A tryptophan in a loop was the most distinctive residue of this site, a large aromatic side chain beside a helix bearing both polar and greasy groups. It belonged to a DUF7041 domain-containing protein from Arachnida, possibly represented here by a single domain.

Target sequence: MTGEEKVVPITTNPSINDDSCPAVARVSFKAPLFWRQNPTLYFAQIESQFAIAGITKDETKYHHVVAAIETDVIAQVSDIILNPPEELKYEALKERLIEQFADSETHRLKLLLQEL

Starting minibinder, 94 residues: SKIERLFRILLKIVEKLKKIENGEDPEKFEEENKDDFEEIKTLAKELLEEYKKKGKISEEKFNSLISKLEDEDAKPKSKLFLAFEILSLIMNNQ

Predicted complex (target, then binder):
Amino acid sequence: MTGEEKVVPITTNPSINDDSCPAVARVSFKAPLFWRQNPTLYFAQIESQFAIAGITKDETKYHHVVAAIETDVIAQVSDIILNPPEELKYEALKERLIEQFADSETHRLKLLLQEL
Amino acid sequence: SKIERLFRILLKIVEKLKKIENGEDPEKFEEENKDDFEEIKTLAKELLEEYKKKGKISEEKFNSLISKLEDEDAKPKSKLFLAFEILSLIMNNQ
Repeated sequence: MTGEEKVVPITTNPSINDDSCPAVARVSFKAPLFWRQNPTLYFAQIESQFAIAGITKDETKYHHVVAAIETDVIAQVSDIILNPPEELKYEALKERLIEQFADSETHRLKLLLQEL
Repeated sequence: SKIERLFRILLKIVEKLKKIENGEDPEKFEEENKDDFEEIKTLAKELLEEYKKKGKISEEKFNSLISKLEDEDAKPKSKLFLAFEILSLIMNNQ
């Protein structure tokens, strides 16, 4: 069974293949700032952007989101930032940000969608 | 609202994109979804015009983003990223 699982795209090595991806969205992806009043919508849109950018690894997603939160938001999740779990770092951060900031978000989301 | 509609179309398009095999031709995908790509462009332009009128974005930044929106040679994924960039600019400056 081993032949199938050729993994290792050791290739994260930029000096070897500049990746030859034609006109790709190389480092141009930059996560937008976190939407404090709409955390569920924020994660819906950023996960769409991750999919377009080919960003699939949990830890990579985590680092993009950490870079996109403001200082006072960092303070509210500093335990995860300073002592992250061994696995599923993005999922843990996402769950906590939604939990911390989703007071009336569901109600606001319904109002926004009904105004069509 | 225009924001809500832009968001819905973007999420729909990305969901469709996730379902295609990797070998699918991006230009064929854009042509098959031409109406949605045009609506994305129209909504993004209208939102940028409203934002400029409110003084929320400089004329230089507005002109830069409009120029990118009018670039018909941009790759389909780049057009989607640009639309998300514009959406986020609006959401962070309401």

The binder met the target with two helices. From helix 1, F7 lay against the target's tryptophan, W35, and against L41 and Q45, while V14 touched S48 and I52. From helix 4, K77, L80, F81 and F84 gathered around the target's I52, and M91 rested on W35.

All structures and changes in binding came from a computational model assessing predicted interfaces, and none was measured. Each candidate carried one swap in the binder and was compared with the incumbent, the best design up to that point.

## Candidate 1: L87W

L87W came out behind the starting design in the prediction. The leucine, on helix 4, had only grazed the target's W35. A tryptophan offered more surface for aromatic packing, but the model found no reliable arrangement of the complex, perhaps because the ring was too bulky here.

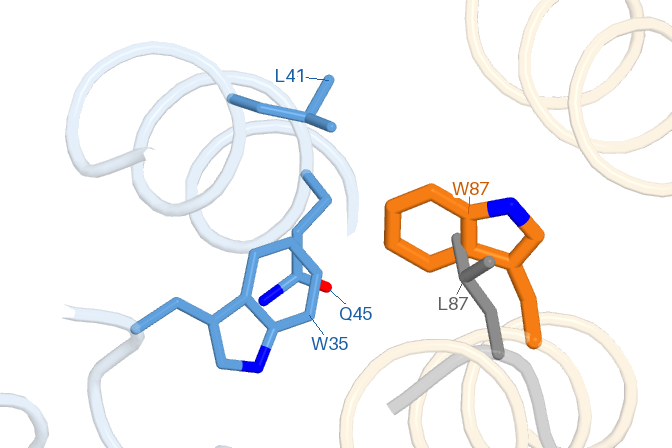
L87W near W35, L41 and Q45, with the old side chain in gray, the new one in orange and target residues in blue. In every panel, a dashed line is a polar contact in that particular model; only those that persist from model to model count as bonds in the text.

## Candidate 2: L87N

With L87N, predicted affinity increased greatly, and the candidate became the incumbent. The asparagine merely brushed the target's Q45, but hydrogen bonds appeared around it: from the binder's F84 backbone and S88 to Q45, and from its N92 to W35. A compact polar residue may have let helix 4 settle against the glutamine, whose amide can both donate and accept hydrogen bonds.

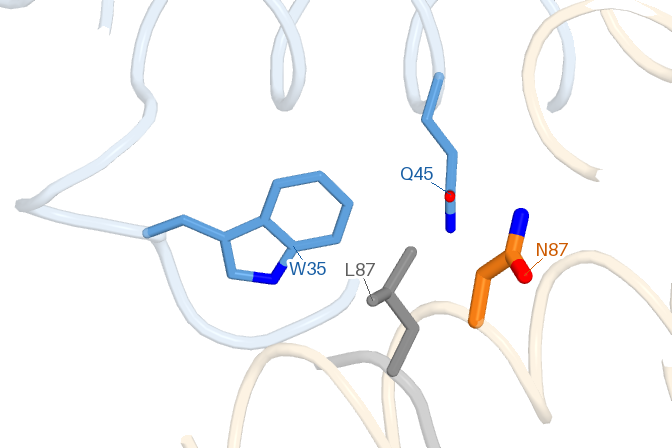
L87N beside the target's W35 and Q45.

## Candidate 3: L89V

The calculation favored L89V, which was carried forward alongside L87N. Neither leucine nor valine at this helix 4 position made lasting contact with the target, so the contacts did not explain the gain.

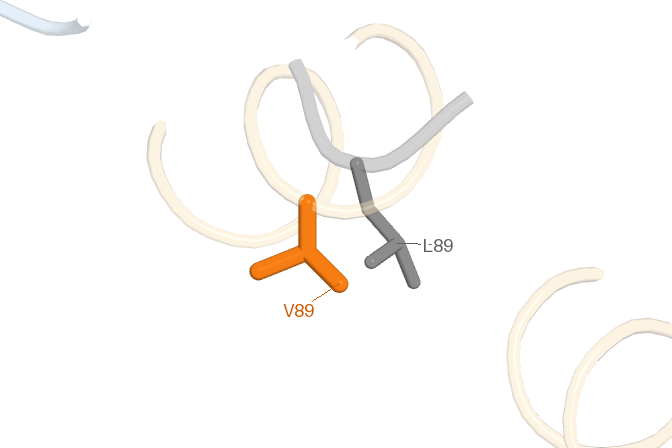
L89V, with no target residue near enough to be drawn.

## Candidate 4: M91S

M91S fell far behind the incumbent in the prediction. Methionine had lain against the target's W35, a pairing that suits a flexible, sulfur-containing chain and an aromatic ring. The serine variant had no dependable modelled pose, plausibly because so short a side chain could not cover the tryptophan.

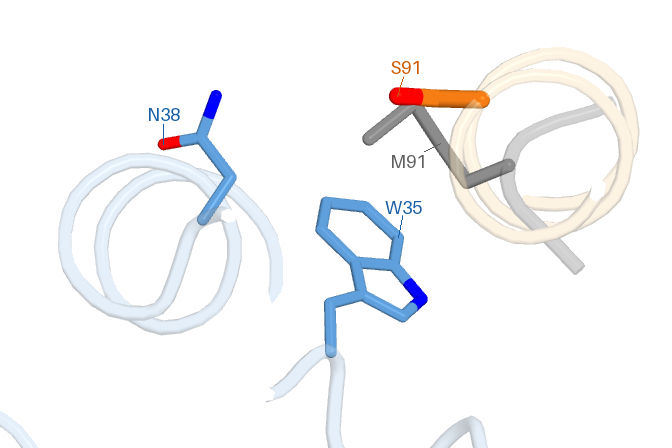
M91S laid onto the earlier design's pose, near the target's W35 and N38.

## Candidate 5: F84L

Predicted affinity decreased sharply with F84L. In the middle of the helix 4 contact surface, the phenylalanine had spanned the target's Q45, S48, Q49 and I52 while its backbone bonded to Q45. With leucine, the binder could not be placed with confidence, suggesting that greasiness alone did not replace a broad, flat ring.

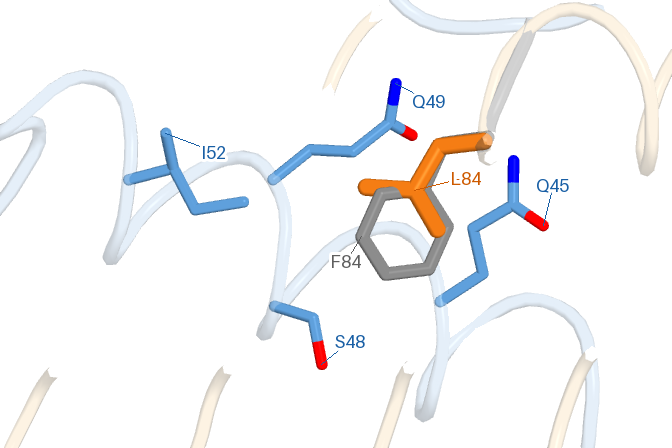
F84L set onto the earlier pose, facing the target's Q45, S48, Q49 and I52.

## Candidate 6: K77Y

K77Y was strongly disfavored by the calculation. The lysine, on helix 4, had leaned on the target's I52, as its hydrocarbon stem allows despite the charged tip. Tyrosine left the pose uncertain. Its rigid ring may have fitted poorly, though the lost charge could also have mattered.

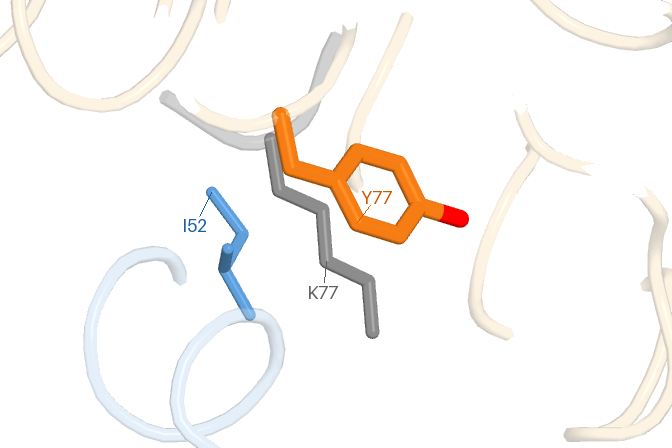
K77Y overlaid on the earlier pose, next to the target's I52.

## Candidate 7: F81M

F81M came out ahead in the prediction and joined L87N and L89V in the incumbent. Phenylalanine had touched the target's F29, Q49, I52 and A53, and methionine kept all but F29. The contact with F29 was thus dispensable, and a pliable nonpolar chain may have fitted the helix surface more comfortably than a ring.

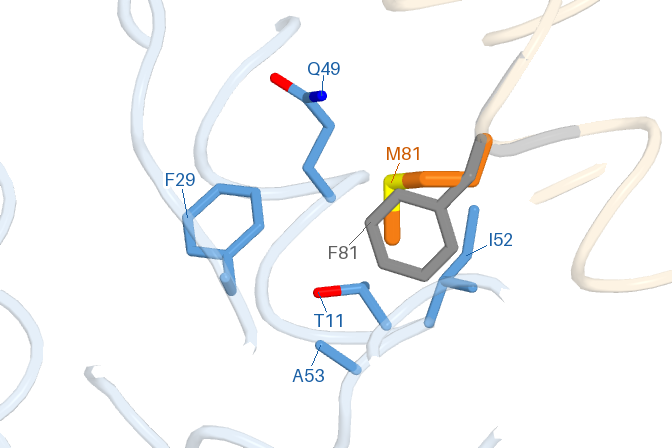
F81M with the old binder laid onto the new pose, among the target's F29, Q49, I52 and A53.

## Candidate 8: F84L

Tried on the new incumbent, F84L again came out far behind in the prediction. The phenylalanine had still stretched from the target's Q45 to I52, and leucine again gave no trustworthy pose. Having methionine at neighboring position 81 did not make this ring expendable.

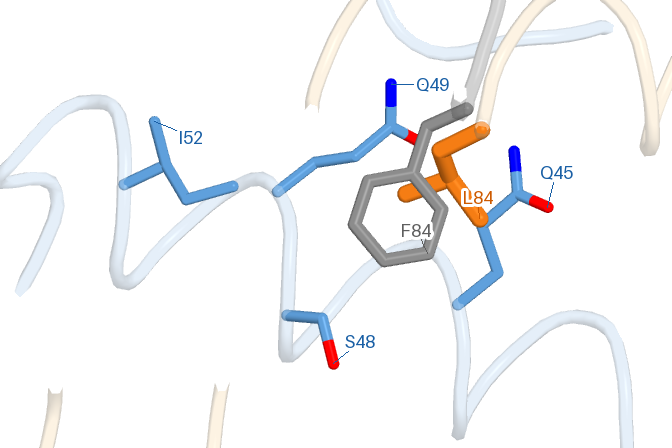
F84L superimposed on the earlier pose, with the target's Q45, S48, Q49 and I52.

## Candidate 9: M81R

M81R brought a large decrease in predicted affinity. Methionine had nestled against the target's Q49, I52 and A53, whereas arginine yielded no convincing complex. Both phenylalanine and methionine had been accommodated here, so the likely difficulty was a charged group pressed against a largely nonpolar patch.

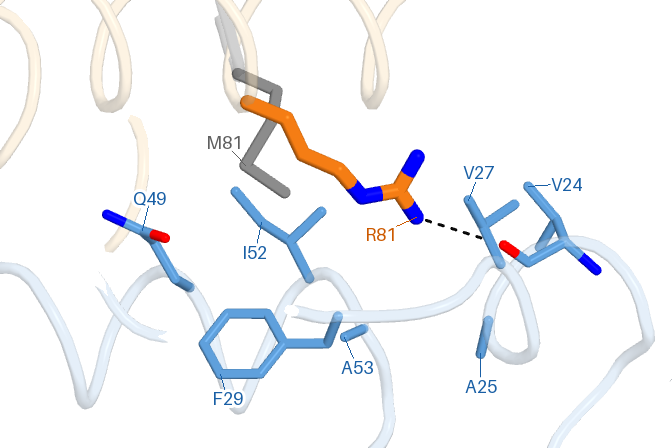
M81R near the target's V27, F29, Q49, I52 and A53.

## Candidate 10: F84M

The calculation heavily disfavored F84M. Methionine preserved the backbone hydrogen bond to the target's Q45 and the packing on Q45, S48 and Q49, but it lost I52. The binder's N87 gained a hydrogen bond to Q45 without making up the deficit. Like leucine, methionine seemed unable to fill the space as the ring had.

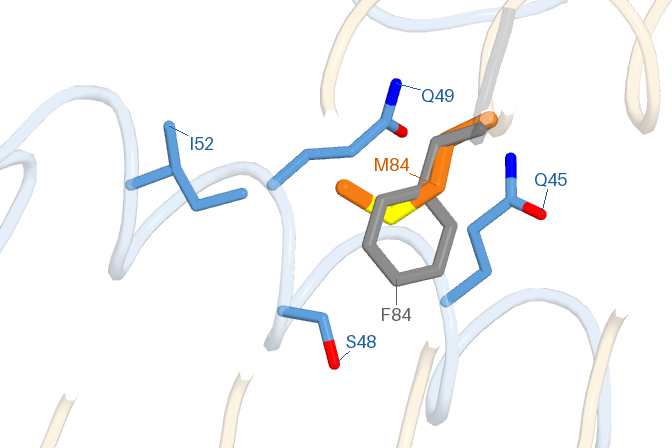
F84M against the target's Q45, S48, Q49 and I52.

## Candidate 11: S88D

For S88D, predicted affinity decreased steeply. The serine on helix 4 had formed a hydrogen bond with the target's Q45, and with aspartate no binding arrangement was well supported. A carboxylate cannot donate a hydrogen bond as a hydroxyl can, and it is costly to shield from water. Either could have contributed.

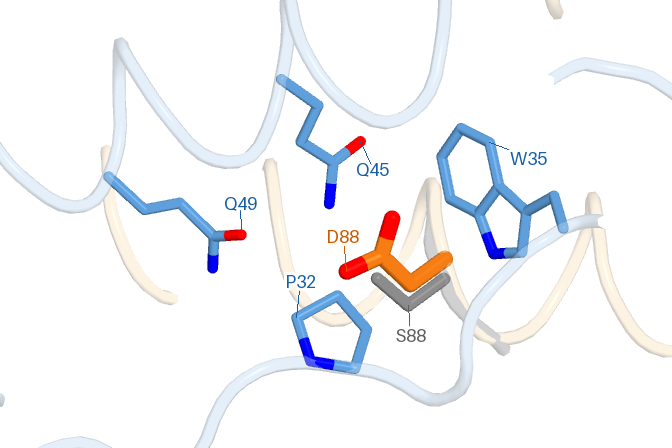
S88D placed onto the earlier pose, near the target's P32, W35, Q45 and Q49.

## Candidate 12: L11I

L11I finished about level in the prediction and was not carried forward. On helix 1, leucine and isoleucine both lay against the target's A44 and L116. This nonpolar contact appeared indifferent to where the side chain branched.

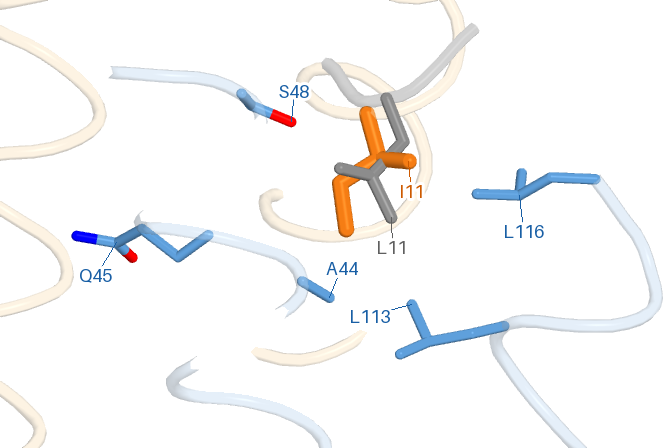
L11I with the target's A44, Q45, S48, L113 and L116.

## Candidate 13: F84Y

F84Y trailed far behind in the prediction. Tyrosine retained the ring that had covered the target's Q45, S48, Q49 and I52, yet the model could not settle on a pose. The added hydroxyl may have lacked room or a partner. Taken with leucine and methionine, this pointed to a close fit for phenylalanine itself.

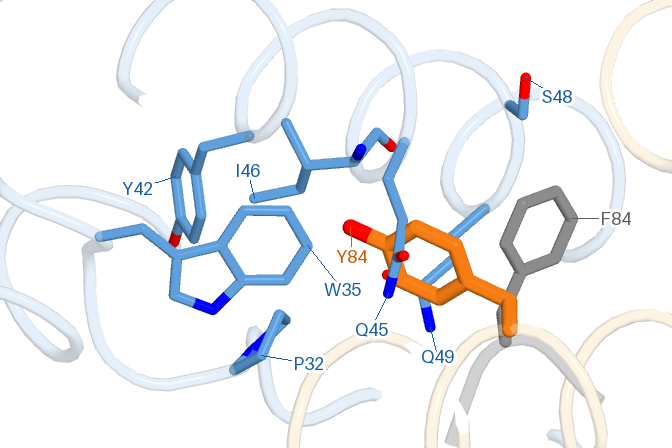
F84Y laid onto the earlier pose, near the target's W35, Y42, Q45, S48 and Q49.

## Candidate 14: M91R

M91R was disfavored by the calculation. Methionine had touched the target's W35 and N38, and arginine kept only W35. Elsewhere, the binder's F7 lost W35 and gained A44, while its N87 formed a hydrogen bond to Q45. Arginine's length probably preserved some packing that serine could not supply, but the uncharged methionine seemed the better partner for this loop.

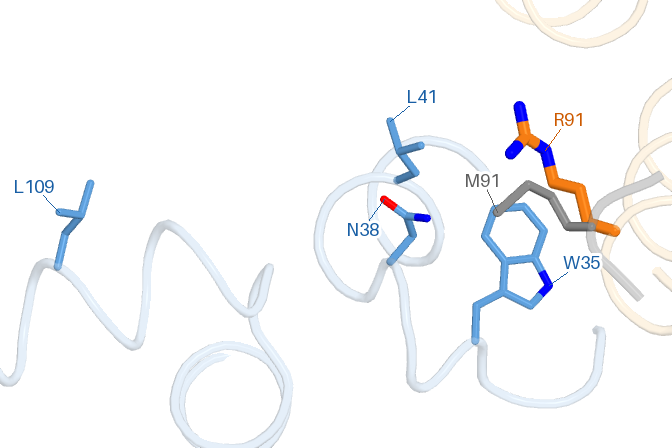
M91R beside the target's W35, N38, L41 and L109.

## Candidate 15: N92Y

Predicted affinity decreased with N92Y. In the incumbent, this helix 4 asparagine only skimmed the target's L33 and W35. Tyrosine made firmer contact with L33 but none with W35. Added packing was no guarantee of improvement, and the contacts left the cause of the loss unclear.

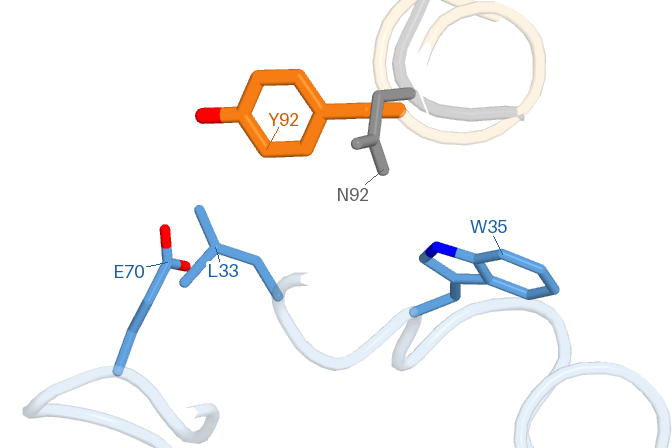
N92Y near the target's L33, W35 and E70.

## Candidate 16: S78E

S78E left predicted affinity essentially unchanged, and the incumbent stayed. The serine on helix 4 had no persistent target contact, and glutamate just reached the target's V27. The charge was probably tolerated because it lay at the margin of the interface.

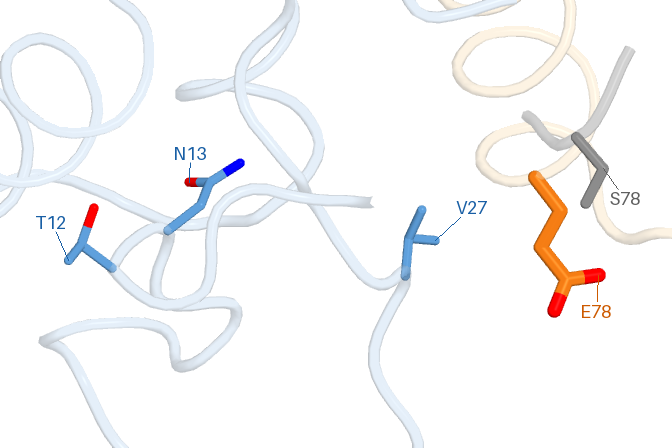
S78E with the target's T12, N13 and V27.

## What the predictions favored

The best design was F81M+L87N+L89V, which came out far ahead of the start in the prediction and had a confidently modelled interface.

Final sequence: SKIERLFRILLKIVEKLKKIENGEDPEKFEEENKDDFEEIKTLAKELLEEYKKKGKISEEKFNSLISKLEDEDAKPKSKLMLAFEINSVIMNNQ

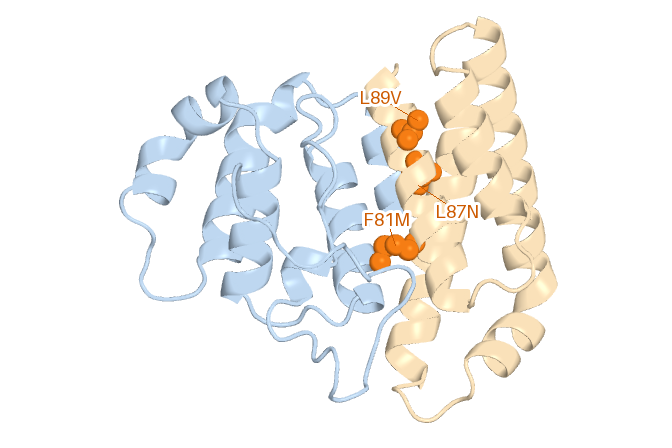
The final complex, with the target in pale blue, the binder in pale orange and the side chains that differ from the start as orange spheres.

The predictions favored a binder that covered the target helix from Q45 to A53 with closely fitting side chains. On binder helix 4, that meant phenylalanine at 84, flexible nonpolar methionine at 81, and lysine over tyrosine at 77, all touching the target's I52. Around the target's Q45, they favored compact, neutral polar residues, asparagine at 87 and serine at 88, with S88 and the F84 backbone supplying hydrogen bonds. The target's W35 was best served by methionine at 91. Valine at 89 was preferred without any steady target contact.

On binder helix 1, position 11 accepted either leucine or isoleucine. F7, V14 and K18 added packing, while E4 and R8 formed salt bridges with the target's R108 and E115, though none of these five was varied.

The calculations argued against leucine, methionine or tyrosine at binder position 84, arginine at 81, aspartate at 88, a short or positively charged residue at 91, and the large aromatics tried at 77, 87 and 92.